Sequence changes in a minibinder against a halobacterial output domain-containing protein

The target is a halobacterial output domain-containing protein from Halobacteriales.

Target sequence: MENSSSRVDGGRGTGQTISKTFDWSETPPSVAVVRLLSVATNADPTEVEPLAETVDPDALDRLVPSMDAESHLEFTHCCLSIVLYGDGRAAVESEDC

Starting minibinder sequence: PTAEYYAEAIAVILSYRKEGDKYLKFVLSDGDKEITINIPINDKEKFRKKLKEKIKGVDISKITPAEFAKIIEEVQQ

The two are predicted to dock like this:
């Protein structure tokens, strides 16, 4: 298994889960999702399907930082399972469509 | 968790519009319990309509975790 650059696994092969811990006061959850999706799909952020086509990103940005550290939201966007925790943890995992 | 927390969760649920075989899954903690909500993609418009009907007479700003869980359970039947 190999990685090409950052600590986050965005390489080819068997790396299916990409995760990172964000500071929600610095990076809104909607922005964090787009970043992880860009890495997971090896695409420019501008080429990622808009999150707004799945959920209201403003509502997401209000909800996730207000959650307890143990609380999480999970949803699917672009054939990826996305998990967001109140404490800043975020992960994306590929799903077969 | 406050009533505003559940109001924001409802806003996210009502905004879900992705097409396909996937569904929106929430896992929400209220300190003692986790509430799992699955919005079925095949019936998401029906789900939204039922949810809107269930909350019409409810003051969402004062909704309790138990009331929220009951509403979600009823919508999913």
């Amino acid at each position: 298994m190999e990685n090409s650059s950052s600590r986050v696994d965005g390489g080819r092969g068997t790396g299916q889960t990409i995760s990172k811990t964000f500071d929600w006061s610095e990076t809104p959850p909607s922005v964090a999702v787009v970043r992880l999706l860009s890495v997971a799909t090896n695409a420019d952020p501008t080429e990622v399907e808009p999150l707004a086509e799945t959920v209201d990103p403003d509502a997401l940005d209000r909800l996730v930082p207000s959650m307890d550290a143990e609380s999480h939201l999970e949803f699917t966007h672009c054939c990826l399972s996305i998990v967001l925790y109140g404490d800043g943890r975020a992960a994306v995992e590929s799903e077969d469509c | 968790p406050t009533a505003e927390y559940y109001a924001e969760a409802i806003a996210v649920i009502l905004s879900y519009r992705k097409e396909g075989d996937k569904y929106l899954k929430f896992v929400l903690s209220d300190g003692d319990k986790e509430i799992t909500i699955n919005i079925p993609i095949n019936d998401k418009e029906k789900f939204r309509k039922k949810l809107k009907e269930k909350i019409k007479g409810v003051d969402i700003s004062k909704i309790t975790p138990a009331e929220f869980a009951k509403i979600i359970e009823e919508v999913q039947q």

All structures and outcomes here come from computer predictions of the binding interface, and none is a measurement.

Under Tyr5→Ser, predicted affinity for the target holds roughly steady, so the starting design remains the reference, the best design so far and the base for the next change. Tyr5, in the binder's first helix, lies against target Leu63 and Met67. Serine gives up that packing but hydrogen bonds to the side chain and backbone of target Ser66, which may make up the difference.

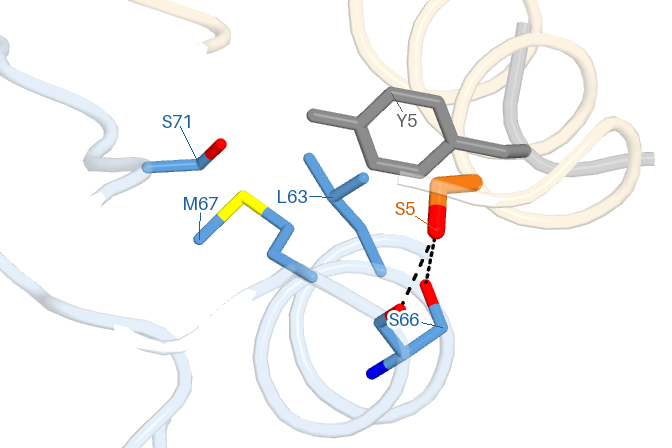
Tyr5→Ser, with the old side chain in gray, the new one in orange, and target Leu63, Ser66 and Met67 in blue. These views use one predicted model apiece and draw its polar contacts as dashes; the text counts only contacts that most of the models share.

Ala9→Arg likely disfavors complex formation and is dropped. Alanine, one turn further along the same helix, only grazes target Leu63. The arginine variant cannot be placed reliably on the target, so there are no new contacts to interpret. A long, charged side chain may simply be a poor neighbor for that leucine.

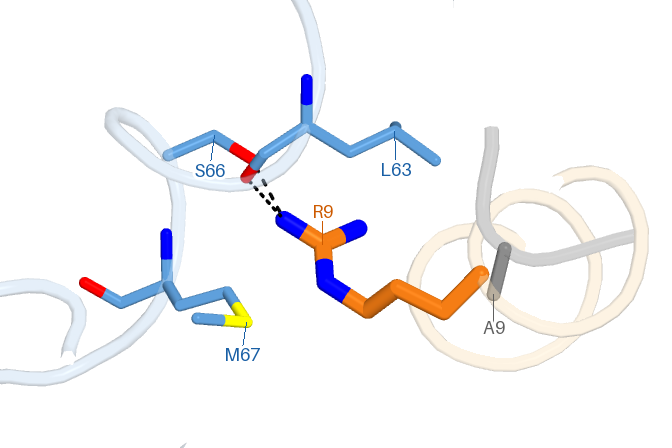
Ala9→Arg beside target Leu63, Ser66 and Met67.

With Phe26→Leu, predicted affinity is greatly improved, and this variant becomes the reference. Phenylalanine in the binder's first strand rests on target Leu73, while leucine reaches both Leu73 and Leu63. Packing also appears between binder Tyr5 and target Ser66, binder Val12 and target Leu73, and binder Tyr16 and target Phe75, although binder Lys22 loses a hydrogen bond. The smaller, more adaptable side chain seems to let the surrounding surfaces settle together.

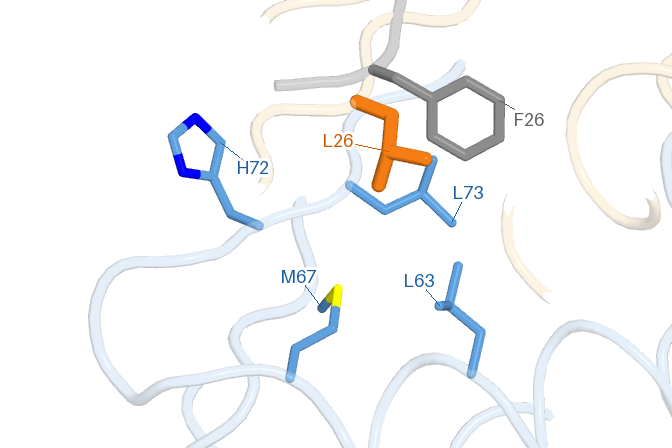
Phe26→Leu with target Leu63, Met67, His72 and Leu73.

After Tyr16→Phe + Lys18→Leu + Val27→Leu, modelled binding deteriorates sharply, and the reference stands. In the binder's loop, Tyr16 had touched target Thr54 and Phe75 and hydrogen bonded to the Thr76 backbone, while binder Lys18 formed a salt bridge with target Glu49. Val27, in the binder's strand, had paired with the backbone of target His72. None of the replacements holds a lasting contact, and the binder shifts on the target. Losing the loop's polar anchors is a plausible cause, but no single change can be blamed.

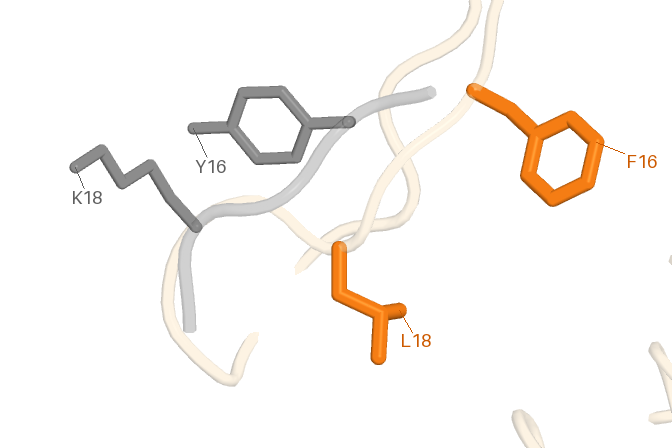
Tyr16→Phe and Lys18→Leu, with the old binder laid onto the new pose.

Val12→Met + Lys25→Leu + Val27→Ser behaves in the prediction as a badly compromised binder and is discarded. Methionine extends from the binder's helix to target Val55 and Leu60, beyond valine's contacts with Ala59, Leu63 and Leu73. In the binder's strand, Leu25 keeps the backbone hydrogen bond to target Glu74, but Ser27 loses the one to target His72. Binder Ser15 also lets go of target Asp56. Crowding under the helix and weaker strand pairing could both contribute.

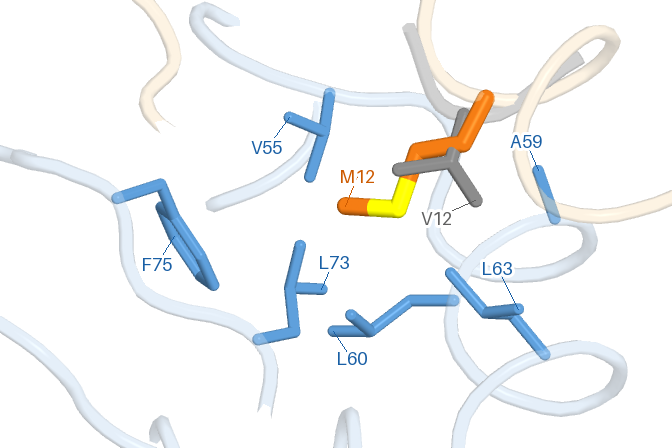
Val12→Met among target Val55, Ala59, Leu60, Leu63 and Leu73.

One would expect the Tyr16→Ser variant to bind far more weakly than the reference, so tyrosine stays. Serine only brushes target Thr54 and Val55, losing both the packing on Phe75 and the hydrogen bond to the Thr76 backbone. A new salt bridge from binder Lys25 to target Glu74 does not compensate. This loop position appears to need the reach of a large ring, perhaps with its hydroxyl too.

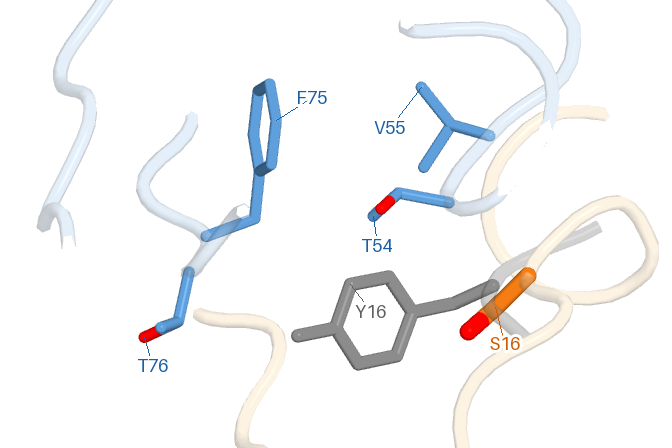
Tyr16→Ser near target Thr54, Val55, Phe75 and Thr76.

Under Leu24→Ala, computed affinity goes down steeply, and the change is rejected. Leu24 in the binder's strand covers target Leu73 and Phe75, whereas alanine has no stable contact. Binder Val12, Lys22 and Leu26 lose packing as well, suggesting that this leucine is a hydrophobic anchor that also holds its neighbors in place.

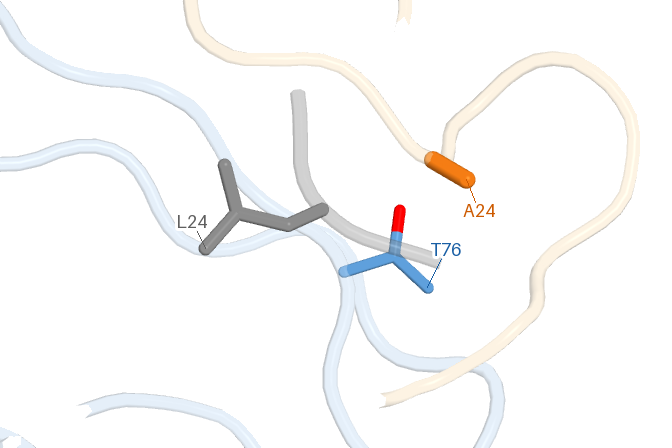
Leu24→Ala with target Thr76, the old binder laid onto the new pose.

Glu8→Asp likely favors complex formation, and it joins the reference. Both acids sit in the binder's helix against target Arg62 and Leu63 and form a salt bridge with the arginine. The only new contact is distant, a hydrogen bond from the backbone of binder Tyr23 to target Thr76. A shorter side chain may hold the charge pair with less loss of freedom, though the contacts do not really explain the gain.

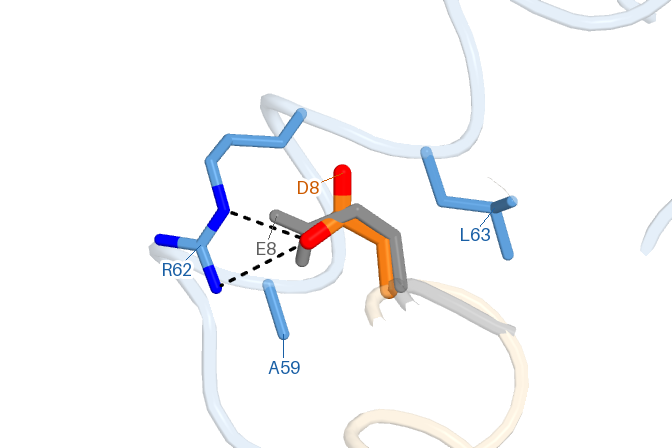
Glu8→Asp facing target Ala59, Arg62 and Leu63.

With Tyr23→Pro, predicted affinity is greatly diminished, and the reference is unchanged. Tyr23, just before the binder's strand, hydrogen bonds to target Glu74 and Ser81 and pairs with the backbone of Thr76. Proline has neither a hydroxyl nor a backbone NH, and only skims Glu74. Binder Lys22 moves from target Thr76 to a salt bridge with Glu95, which apparently cannot offset the losses in this design.

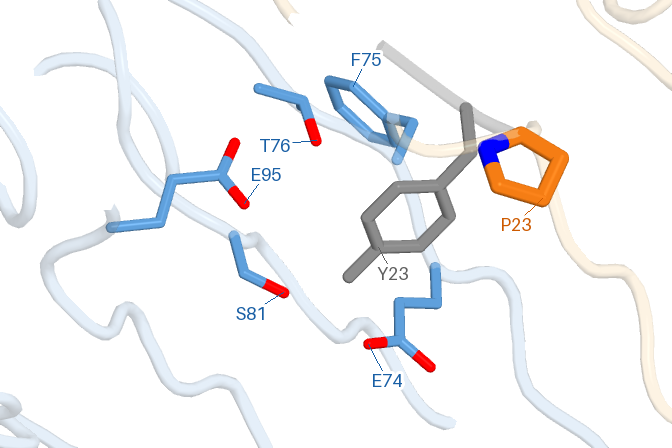
Tyr23→Pro with target Glu74, Thr76, Ser81 and Glu95.

After Leu28→Gln + Ser29→Ala + Asp30→Leu, modelled binding deteriorates severely, and none is kept. At this end of the binder's strand, Leu28 had leaned on target Met67, while glutamine merely grazes Ser71. Binder Ala29 keeps its backbone hydrogen bond to target Ser71 and touches Glu70, and binder Leu30 loses aspartate's faint contact with target Asp68. The binder's helix also sheds packing at Tyr5, Ala9 and Val12, so the disturbance seems to spread well beyond the changed residues.

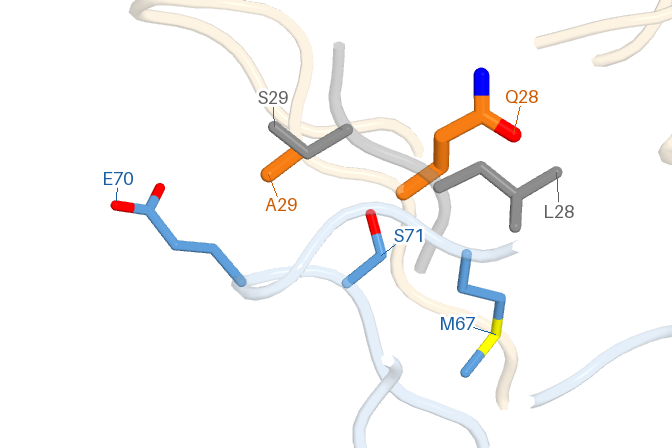
Leu28→Gln and Ser29→Ala near target Met67, Glu70 and Ser71.

Thr2→Pro + Tyr23→Pro + Pro40→Ile behaves in the prediction as an improved binder, and all three enter the reference. Binder Pro2 meets target Ser66, where threonine had no steady contact, while binder position 40 stays off the interface. Binder Pro23 again forfeits tyrosine's hydrogen bonds. This time, however, binder Glu19 settles onto target Thr76 and bonds to the backbone of Cys78 and Cys79, as binder Lys18 leaves target Glu49 and Thr54. Since Tyr23→Pro alone is strongly unfavorable, one or both companion changes must alter the balance, possibly by helping the loop find this new arrangement.

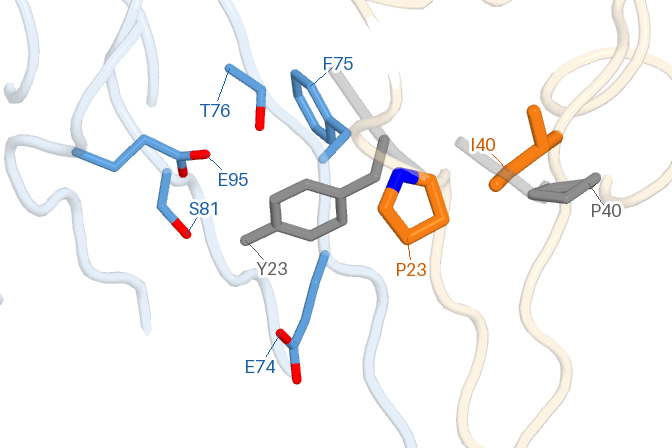
Tyr23→Pro and Pro40→Ile, with target Glu74, Phe75, Thr76 and Ser81.

One would expect the Val12→Trp variant to bind more weakly than the reference, and valine is retained. Valine fits against target Ala59, Leu63 and Leu73. Tryptophan leaves Ala59 and adds Val55, Leu60 and Phe75, but binder Tyr16 loses its hold on target Phe75 and Thr76, and binder Glu19 also comes off Thr76. The large ring probably competes with the loop for space. The earlier methionine variant likewise loses the contact between binder Tyr16 and target Phe75.

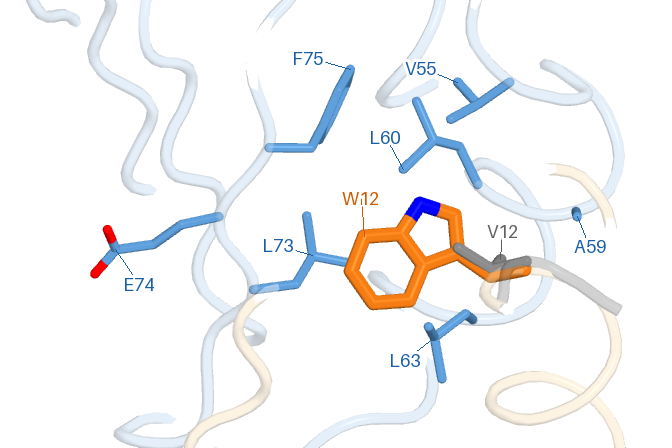
Val12→Trp among target Val55, Leu60, Leu63, Leu73 and Phe75.

Under Glu19→Val, predicted affinity holds about steady, and the reference keeps glutamate. Valine in this binder loop still touches target Thr76 but loses the packing on His77 and Cys78 and the hydrogen bonds to the Cys78 and Cys79 backbone. Those bonds therefore look dispensable, which cautions against crediting them for the gain in the step where they appear.

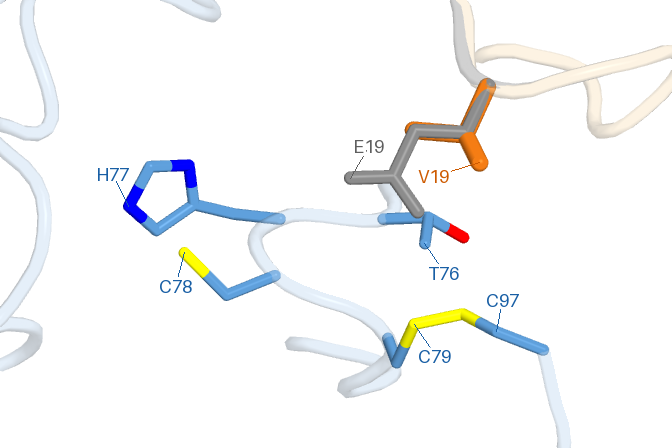
Glu19→Val beside target Thr76, His77, Cys78 and Cys79.

Val27→Gln likely leaves complex formation essentially unaffected and is not adopted. Either residue lies against target His72 and maintains the backbone hydrogen bond to it. That pairing may matter more than the side chain, since it is missing in both the leucine and serine variants, although those carry other changes.

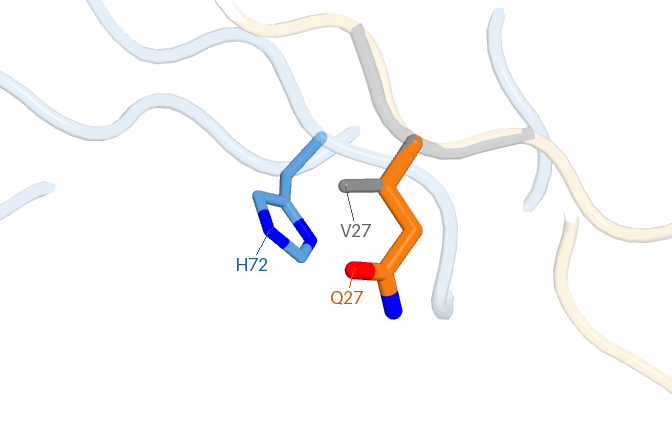
Val27→Gln next to target His72.

With Ser29→Asn, predicted affinity stays close to that of the reference, which keeps serine. Asparagine gives up a contact with target Asp68 but preserves both the backbone and side-chain hydrogen bonds to Ser71. Either small polar residue seems adequate at this end of the binder's strand.

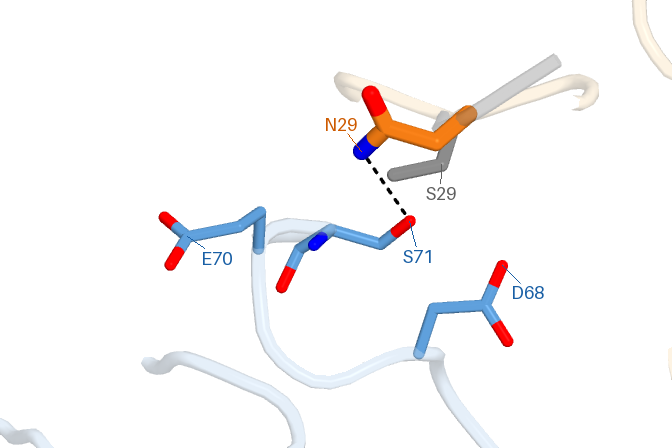
Ser29→Asn with target Asp68, Glu70 and Ser71.

After Tyr5→Phe + Asp21→Lys + Lys22→Thr, modelled binding deteriorates, and the set is dropped. Phenylalanine keeps tyrosine's contacts with target Leu63, Ser66 and Met67, and binder position 21 has no stable partner either way. Binder Thr22 still touches target Thr76 but lacks lysine's salt bridge to Glu95 and hydrogen bond to the Asp96 backbone. Losing that link to the target's acidic tail is a reasonable suspect, but it is not isolated, and binder Val12 and Glu19 lose contacts too.

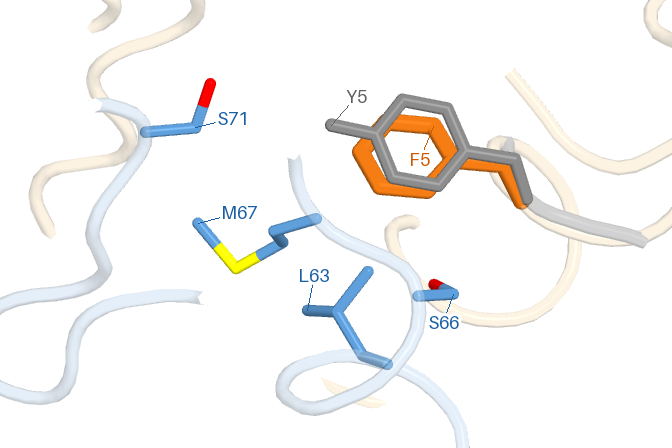
Tyr5→Phe against target Leu63, Ser66 and Met67.

Leu28→Val behaves in the prediction as a compromised binder, so leucine stays. In this reference, leucine lightly touches target Met67 and Ser71, and the shorter valine reaches only Ser71. Binder Ser29 loses its side-chain hydrogen bond to target Ser71, and binder Val12 comes off target Leu73. Leucine may help seat the binder's strand more than its faint contacts suggest.

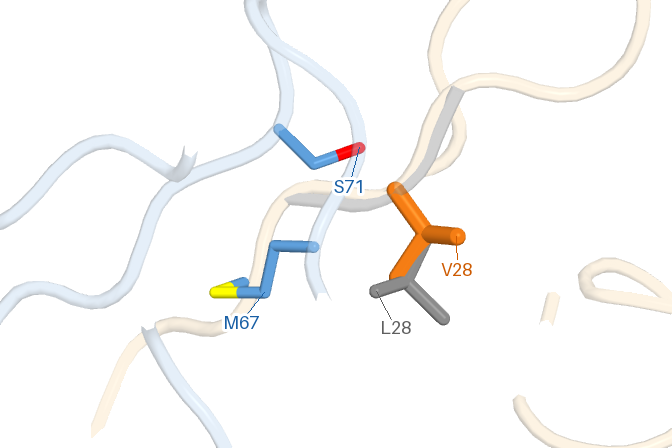
Leu28→Val near target Met67 and Ser71.

The best design overall carries Thr2→Pro + Glu8→Asp + Tyr23→Pro + Phe26→Leu + Pro40→Ile. It is predicted to bind far better than the start, with a confidently modelled interface.

Final sequence: PPAEYYADAIAVILSYRKEGDKPLKLVLSDGDKEITINIIINDKEKFRKKLKEKIKGVDISKITPAEFAKIIEEVQQ

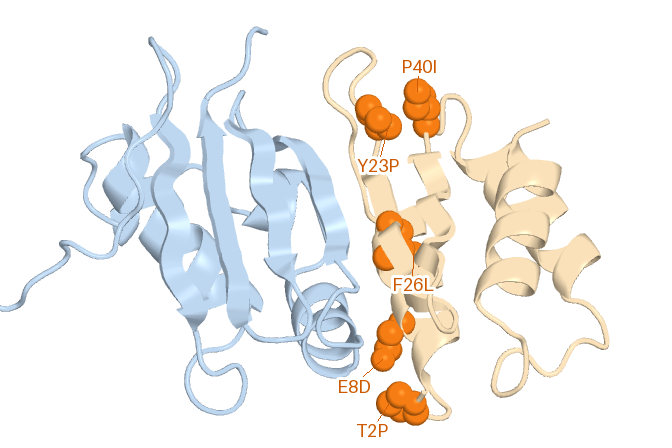
The whole final complex, with the target in pale blue, the binder in pale orange, and side chains that differ from the start as orange spheres.

For this target, the predictions favor a binder whose helix and strand share the hydrophobic surface around target Leu63, Leu73 and Phe75. On the binder, that means a compact valine at 12, leucines at 24 and 26, and tyrosine at 16 in the connecting loop, supported by a small residue at 9 and leucine at 28. The binder's strand should keep its backbone pairing from positions 25 and 27 to target Glu74 and His72. Around the rim, the predictions favor aspartate at binder position 8 opposite target Arg62, and possibly lysine at 22 opposite target Glu95. Binder positions 5, 19, 27 and 29 each tolerate the single replacement tried.

The predictions argue against arginine at binder position 9, aromatic bulk at 12 or 26, and smaller side chains at 16, 24 or 28. Proline at 23 is unfavorable alone and appears in a better design only alongside the changes at 2 and 40. Throughout, a side chain that touches more of the target is not favored if it costs its neighbors their fit.